How does a binder grip a patch of helices that is mostly greasy, but also carries lysines, glutamines and tyrosines? Nonpolar side chains gain from being buried, while polar groups need a partner or access to water. That was the problem posed by this site on a DUF2624 domain-containing protein from Bacillaceae.

The target sequence: MKIVQQIVNKKVNNITPKELLKYSKQYNIPITDQQAHTLVSVIRQQPVNIYNLEERRNLIKQIAQVTDRETARRVNELFQQLM

The starting binder, a nanobody: QVQLQESGGGLVQPGGSLRLSCAASGSFYSILLTGWYRQAPGKQREQVATIVRPSIIDYADSVKGRFTISRDNAKNTVYLQMNSLKPEDTAVYYCNAIYHITKTRKGESWGQGTQVTVSS

Backbone model:
Amino acid sequence: MKIVQQIVNKKVNNITPKELLKYSKQYNIPITDQQAHTLVSVIRQQPVNIYNLEERRNLIKQIAQVTDRETARRVNELFQQLM
Amino acid sequence: QVQLQESGGGLVQPGGSLRLSCAASGSFYSILLTGWYRQAPGKQREQVATIVRPSIIDYADSVKGRFTISRDNAKNTVYLQMNSLKPEDTAVYYCNAIYHITKTRKGESWGQGTQVTVSS
Repeated sequence: MKIVQQIVNKKVNNITPKELLKYSKQYNIPITDQQAHTLVSVIRQQPVNIYNLEERRNLIKQIAQVTDRETARRVNELFQQLM
Repeated sequence: QVQLQESGGGLVQPGGSLRLSCAASGSFYSILLTGWYRQAPGKQREQVATIVRPSIIDYADSVKGRFTISRDNAKNTVYLQMNSLKPEDTAVYYCNAIYHITKTRKGESWGQGTQVTVSS
């Protein structure tokens, strides 16, 4: 549904480090303050459509590079719930 | 497959408050989106407030700061707290849900609507 995609992509592409840290605690996916700022910077340089498979996979790889593979796997699970 | 029942509409003075409820029942795998739309006479239906699972919220600009959407997962119920109501908020308010019928199939349901009238 287009409305779901619009709302989700808007949140992802406009997320702040503070919001990202709040979601990480809410979902029990711990990241550091430095990692949150780095991830936001990555997203700001190249906004993502998480409903595009290639773009989503690229974001997940970048999350793995900034954090670790397990964190990226868990974030990917959250993205799958939005599908 | 999902039935939506709105409640809480009525007549209220400008500046007043109302709380709308939308209860979901029926058969579903999960609810992806629940939201409120409204339609005034002679106008197109417009989005008011939406929750996408698990807690991504979106508001129309015209209601930001005055309306608050919330959810009680245990009751499968979504609420719209409407404060500082204006005559321009007068409309029929509809609950909408987008839900998974299965892991891959989605459905959409609308409630029958509840009238909100803001008038002296």

Every structure here, and every gain, loss or tie, was a computational estimate rather than a measurement. Residues are numbered sequentially along each chain, not by an antibody scheme.

At the start, the binder's CDR1 loop placed L32 on target V4 and L82, and L33 on V4. In CDR2, T50, V52 and D58 lay against target I7, P54 against Y27, and I56 against K11 and L82. D58 also formed a salt bridge with target K10, and R53 hydrogen-bonded to the backbone of Q81. In CDR3, I98 covered target M1 and V4, while K106 hydrogen-bonded to the backbone of M83. This design was the first lead, and each mutant was built on the current lead and compared with it.

The first mutant changed D to E at position 58 and I to F at position 98. The binder bearing these edits was predicted to underperform the current lead. No reliable pose emerged. Lengthening the acid that met target K10, or adding a ring beside M1 and V4, may have spoiled the fit.

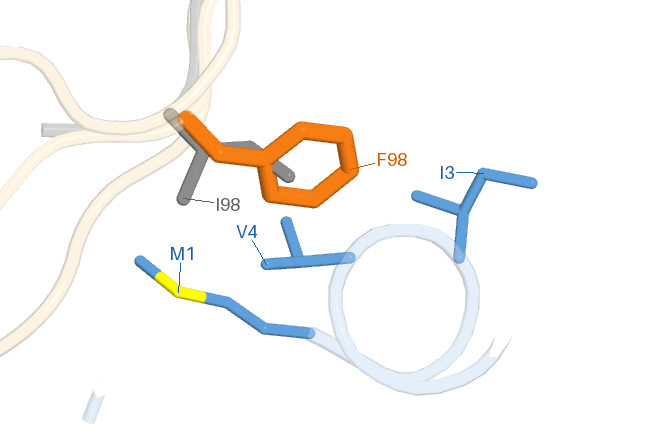
I to F at position 98 near target M1, I3 and V4, with the old side chain gray, the new one orange and target residues blue. Each close-up shows one of several predicted models, with close polar atoms joined by dashes; the text follows the consensus of the predictions, so the two can differ.

Next came T to I at position 34 and H to F at position 100. Bottom line: improved predicted binding. Binder H100 had only grazed target M83, whereas F100 packed against it, a natural pairing of a nonpolar ring with methionine. Position 34 made no lasting target contact either way, though an indirect contribution was possible. Both edits were carried forward.

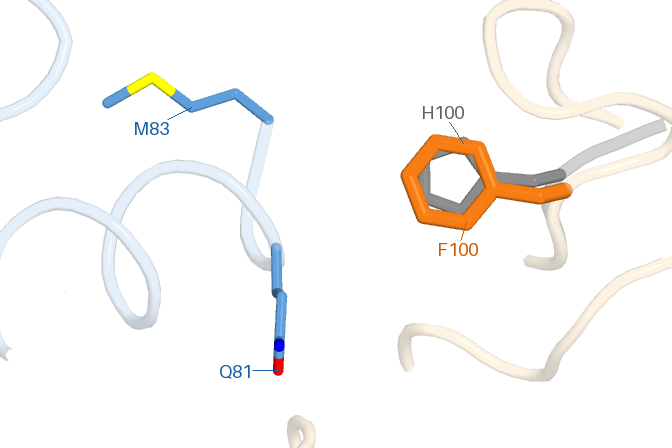
H to F at position 100, with target Q81 and M83.

The next mutant combined L to V at position 32 with R to S at position 53. Relative to the current lead, it seemed in the prediction to strongly disfavor complex formation. The shorter V32 kept target V4 but traded L82 for M1, and S53 lost the hydrogen bond to Q81, merely brushing L82. Binder T50 and K106 also lost their contacts. Both positions may have needed their reach.

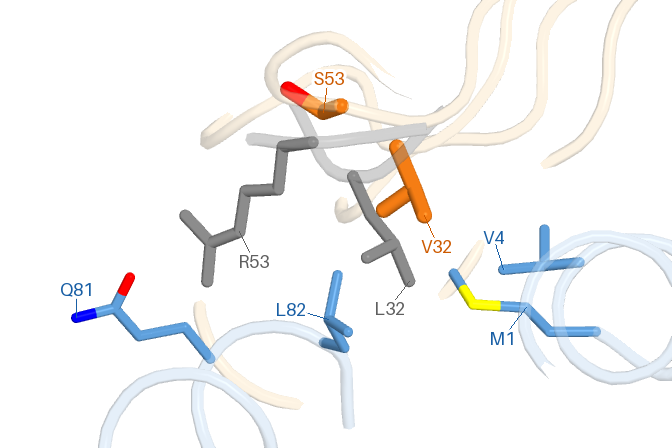
L to V at position 32 and R to S at position 53, with target M1, V4, Q81 and L82.

Then came P to L at position 54 and R to I at position 105. In this variant, the binder's modelled hold on the target was much stronger. Proline had packed only on target Y27, but leucine also reached L78 and L82, and binder I56 settled against L82. Position 105 had no consistent contact before or after. Filling that hydrophobic patch was the likeliest explanation, although the edits were not tested separately. This became the current lead.

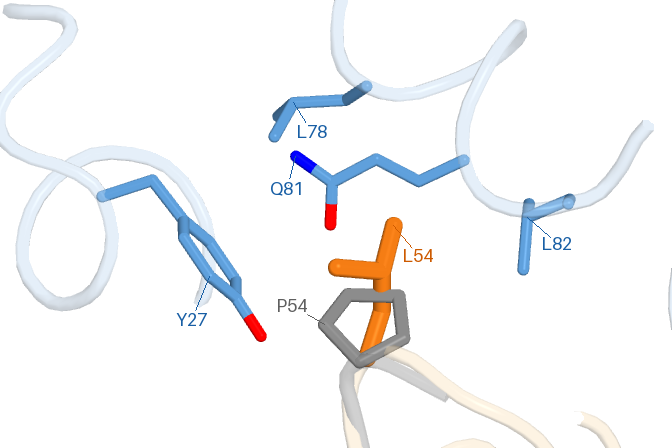
P to L at position 54, with target Y27, L78, Q81 and L82.

Another mutant changed L to Y at position 33 and F to W at position 100. Its predicted performance fell below the current lead's. Binder Y33 added target I7 to leucine's I3 and V4, and W100 stayed on M83. However, T50 came off I7 and R53 stopped packing on Q81, suggesting that the extra bulk displaced neighbors.

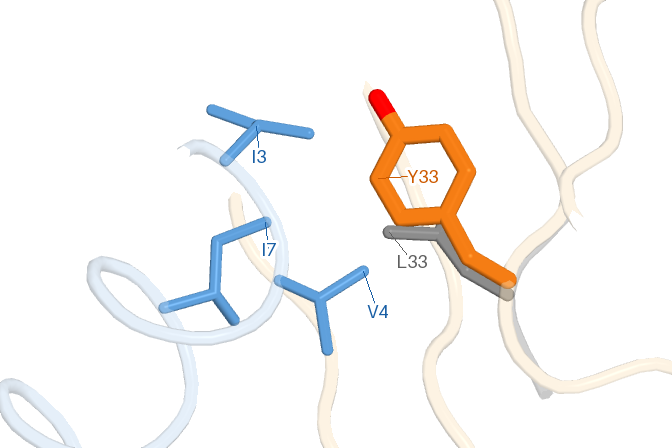
L to Y at position 33, with target I3, V4 and I7.

L to I at position 32 was paired with D to R at position 58. The bottom line was far poorer predicted binding. The complex could not be placed with confidence. Arginine put a positive charge where an acid had paired with target K10, a plausible source of repulsion, but isoleucine's different branching might also have fitted V4 and L82 badly.

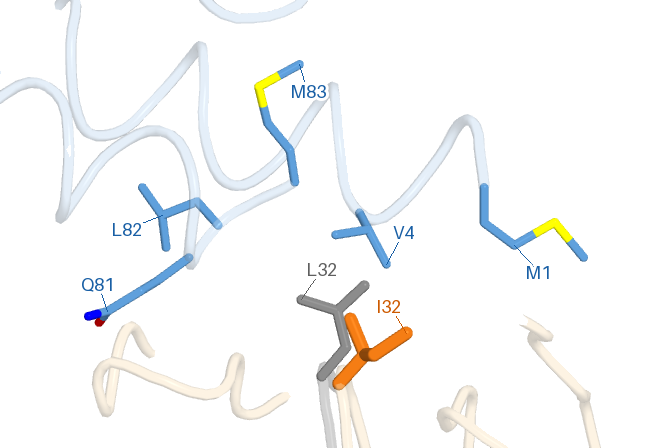
L to I at position 32, with target M1, V4, Q81, L82 and M83.

The following mutant carried L to S at position 32 and L to F at position 54. Against the current lead, the computed result strongly disfavored the complex. Small, polar S32 gave up target V4 and L82 for M1, while F54 exchanged L78 for Q81. Binder F100 gained M1, but T50, R53 and I56 all lost packing. The hydrophobic center of the site appeared less well covered.

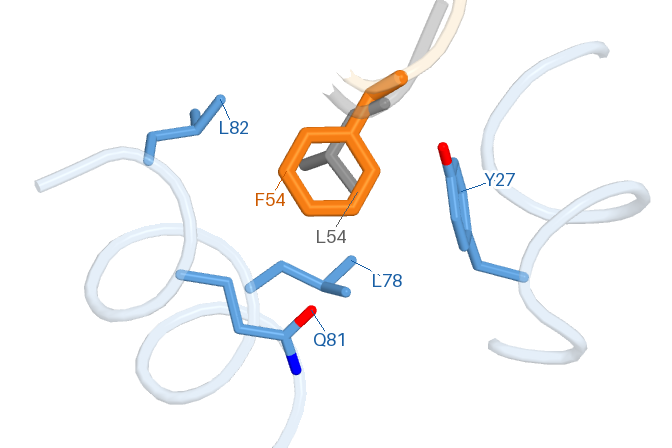
L to F at position 54, with target Y27, L78, Q81 and L82.

Next were L to D at position 54 and S to A at position 55. The binder's expected hold was weaker. D54 left target Y27, L78 and L82 and only skimmed Q26, consistent with a charge avoiding a greasy surface. A55 gained a backbone hydrogen bond to target Y23, where serine had made glancing contact, but the interface shifted and binder F100 lost M83.

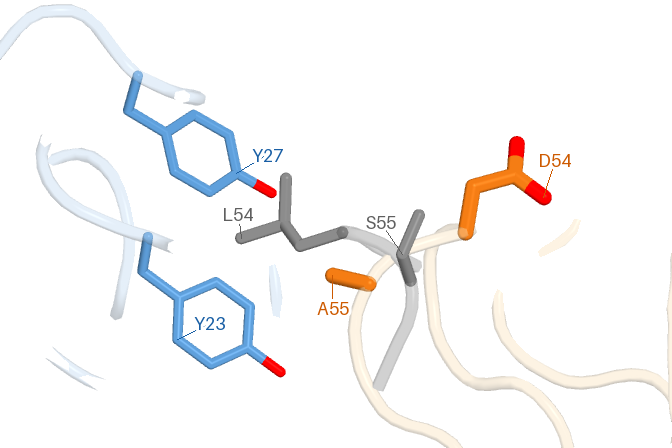
L to D at position 54 and S to A at position 55, with target Y23 and Y27 and the old binder laid onto the new pose.

R to Q at position 53 came with F to G at position 100. This binder was predicted to underperform the current lead by a wide margin. Q53 packed on target L82 instead of hydrogen-bonding to Q81, and glycine had no side chain to offer M83. Despite some new packing elsewhere, binder L32 lost both V4 and L82, so the disruption seemed to spread.

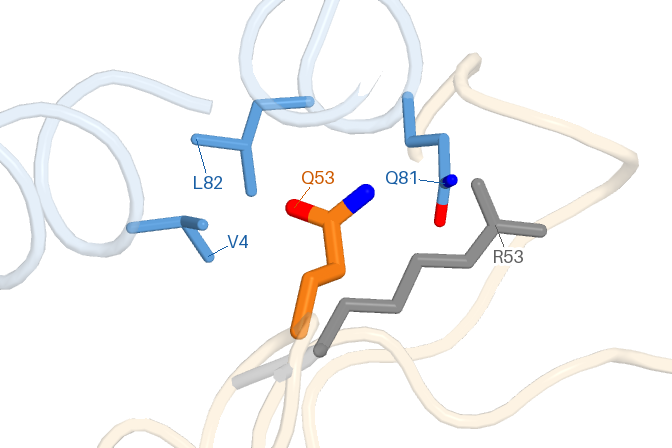
R to Q at position 53, with target V4, Q81 and L82.

Then came I to Q at position 56 and K to I at position 106. Bottom line: much poorer computed binding. In the current lead, binder I56 lay on target K11 and L82, and K106 on M1. A polar amide might have suited L82 poorly, but without a trustworthy pose neither edit could be singled out.

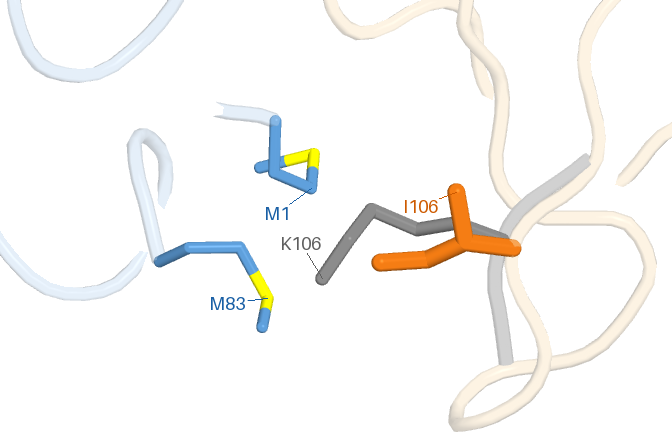
K to I at position 106, with target M1 and M83 and the variant laid onto the earlier design's pose.

Another mutant changed L to F at position 32 and F to S at position 100. Relative to the current lead, it seemed in the model to disfavor complex formation. F32 kept target V4 and L82 and added M1 and M83, but S100 lost M83 and binder R53 no longer packed on Q81. A ring at 32 apparently did not make up for removing the one at 100.

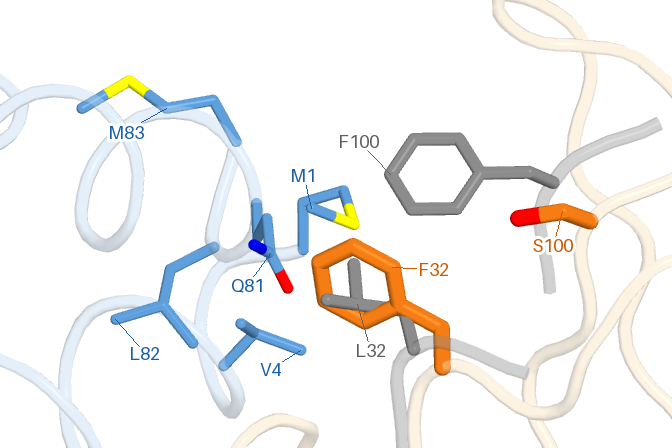
L to F at position 32 and F to S at position 100, with target M1, V4, Q81, L82 and M83.

V to Q at position 52 was combined with I to L at position 98. The predicted grip on the target was far weaker. No dependable pose was found. Replacing the valine on target I7 with a longer, polar residue was the more drastic change, though reshaping the side chain on M1 could also have mattered.

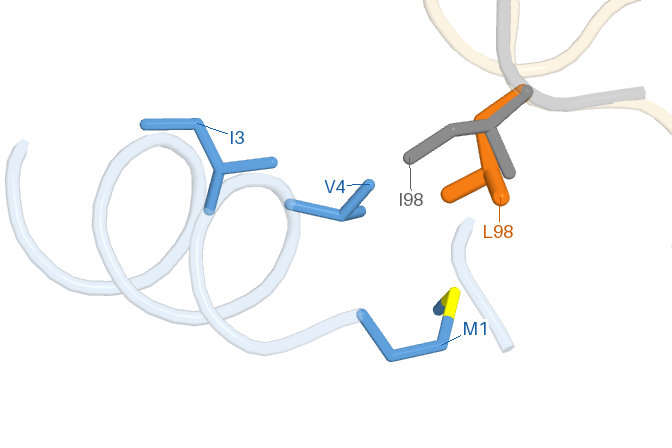
I to L at position 98, with target M1, I3 and V4 and the variant laid onto the earlier design's pose.

The next mutant carried D to F at position 58 and F to P at position 100. It was predicted to underperform the current lead. F58 still packed on target I7 but could not form the salt bridge to K10, and P100 lost M83. Binder framework residue K64 no longer sat near the like-charged K10, and Q47 gained target I3, but these apparently did not compensate.

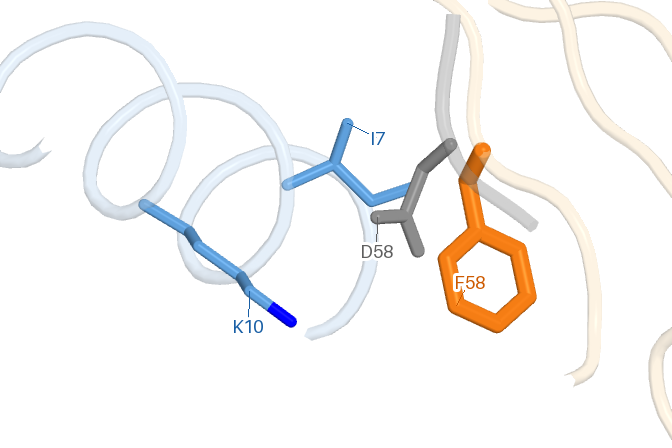
D to F at position 58, with target I7 and K10.

Then came Y to D at position 29 and G to E at position 107. The bottom line was better predicted binding. Position 29 had no persistent target contact before or after, and E107 only brushed target M1, though binder L54 gained a backbone hydrogen bond to Y23. Added negative charge might have suited the lysine-bearing target, but the contacts did not really explain the gain. Both edits joined the current lead.

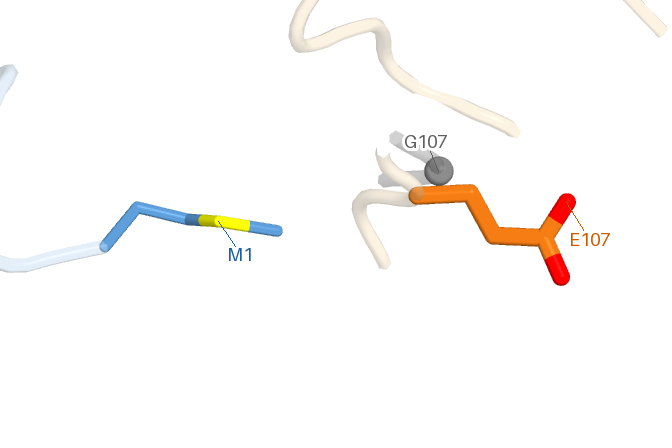
G to E at position 107, with target M1.

T to Y at position 50 was paired with L to W at position 54. Relative to the current lead, the pair was computed to strongly disfavor the complex. Y50 added target I3 to I7. W54 kept leucine's packing partners, added F79 and moved its backbone hydrogen bond from Y23 to Y27. The broader contact did not account for the result, though the large rings may have strained the fit.

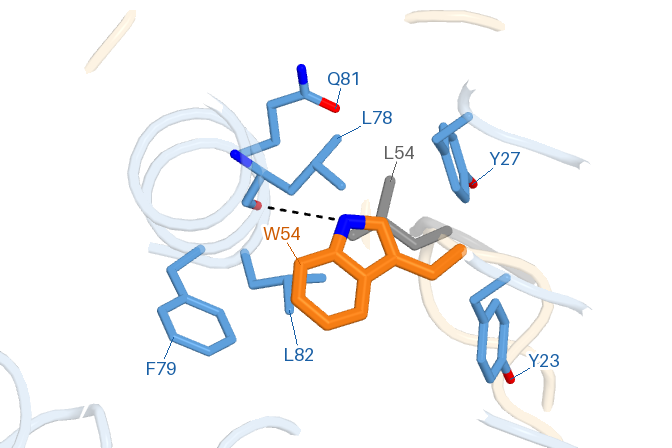
L to W at position 54, with target Y23, Y27, L78, F79, Q81 and L82.

Next were I to E at position 34 and L to D at position 54. The binder's modelled hold was much weaker. D54 lost leucine's packing and its hydrogen bond to target Y23, while position 34 still made no stable contact. Binder R53 gained target L82 and S55 hydrogen-bonded to Y27, but vacating the hydrophobic patch probably cost more.

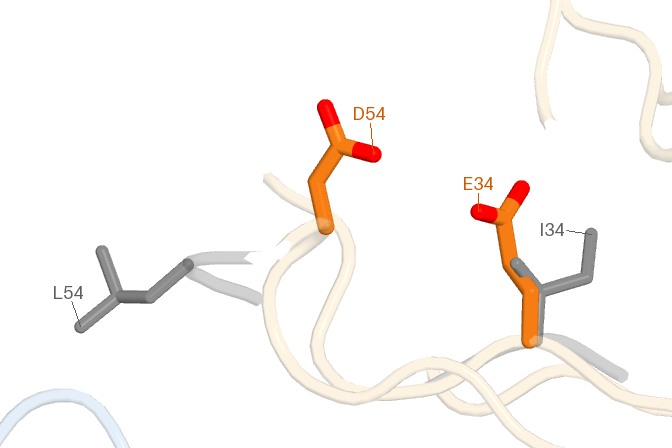
L to D at position 54 and I to E at position 34, with the old binder laid onto the new pose and no target residue close enough to draw.

Another mutant changed I to V at position 98 and F to Y at position 100. This binder was expected to underperform the current lead. V98 still packed on target M1 and Y100 on M83, so the contacts left the drop unexplained. A lost methyl group or an added hydroxyl could have mattered beside these methionines.

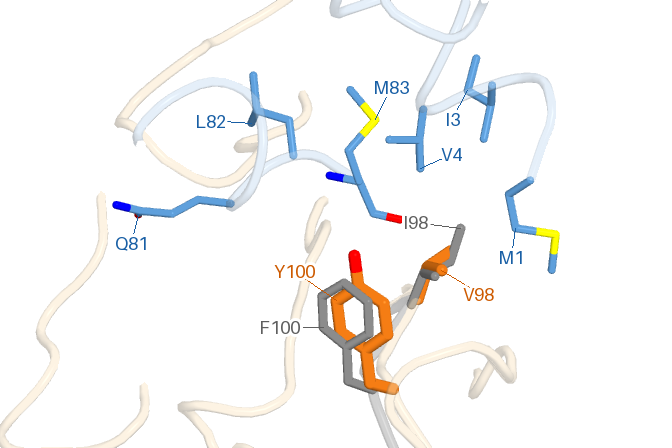
I to V at position 98 and F to Y at position 100, with target M1, I3, V4, Q81, L82 and M83.

S to G at position 55 came with E to S at position 107. Bottom line: predicted binding was essentially unaffected. Binder S55 had skimmed target Y23, Q26 and Y27, and glycine skimmed only Y23, while S107 grazed M1 as glutamate had. Both positions seemed peripheral, and the charge at 107 looked dispensable. The current lead stayed.

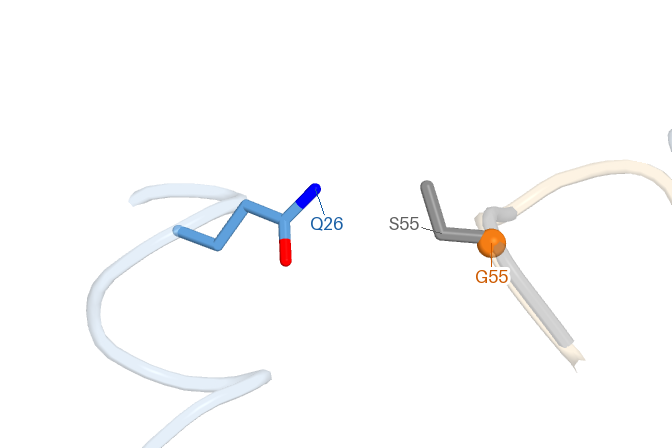
S to G at position 55, with target Q26.

The best design overall therefore carried D29, I34, L54, F100, I105 and E107. It had a confidently modelled interface and was predicted to bind far better than the start.

Its sequence: QVQLQESGGGLVQPGGSLRLSCAASGSFDSILLIGWYRQAPGKQREQVATIVRLSIIDYADSVKGRFTISRDNAKNTVYLQMNSLKPEDTAVYYCNAIYFITKTIKEESWGQGTQVTVSS

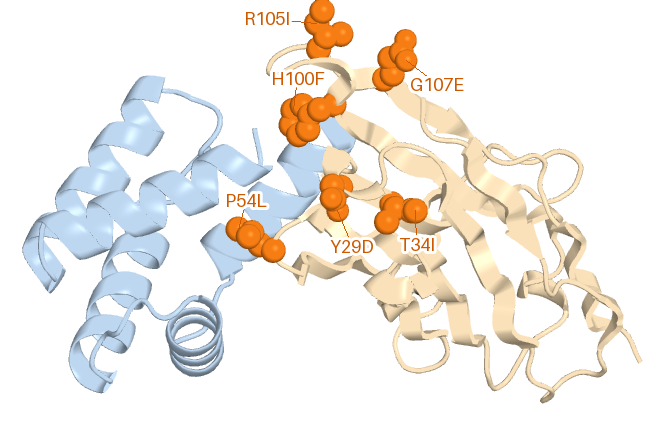
The whole final complex, with the target pale blue, the binder pale orange and side chains that differ from the start as orange spheres.

So what did this target want? Because edits came in pairs, preferences at single positions remained inferences. The predictions favored closely fitted nonpolar side chains on the binder: L32 on target V4 and L82, L54 across Y27, L78 and L82, and F100 on M83. Around them, they favored keeping binder L33 on target V4, T50 and V52 on I7, I56 on K11 and L82, and I98 on M1. The favored polar anchors were binder D58, paired with target K10, and the long, basic R53 and K106, reaching the backbone at Q81 and M83.

The predictions disfavored mutants that put charged or polar groups on the hydrophobic center, shortened the side chain at 32 or 53, or replaced D58 or F100. Those with aromatic rings at 32, 33, 50, 54 or 98 also fell short, even when they touched more of the target. Fit appeared to count for more than size.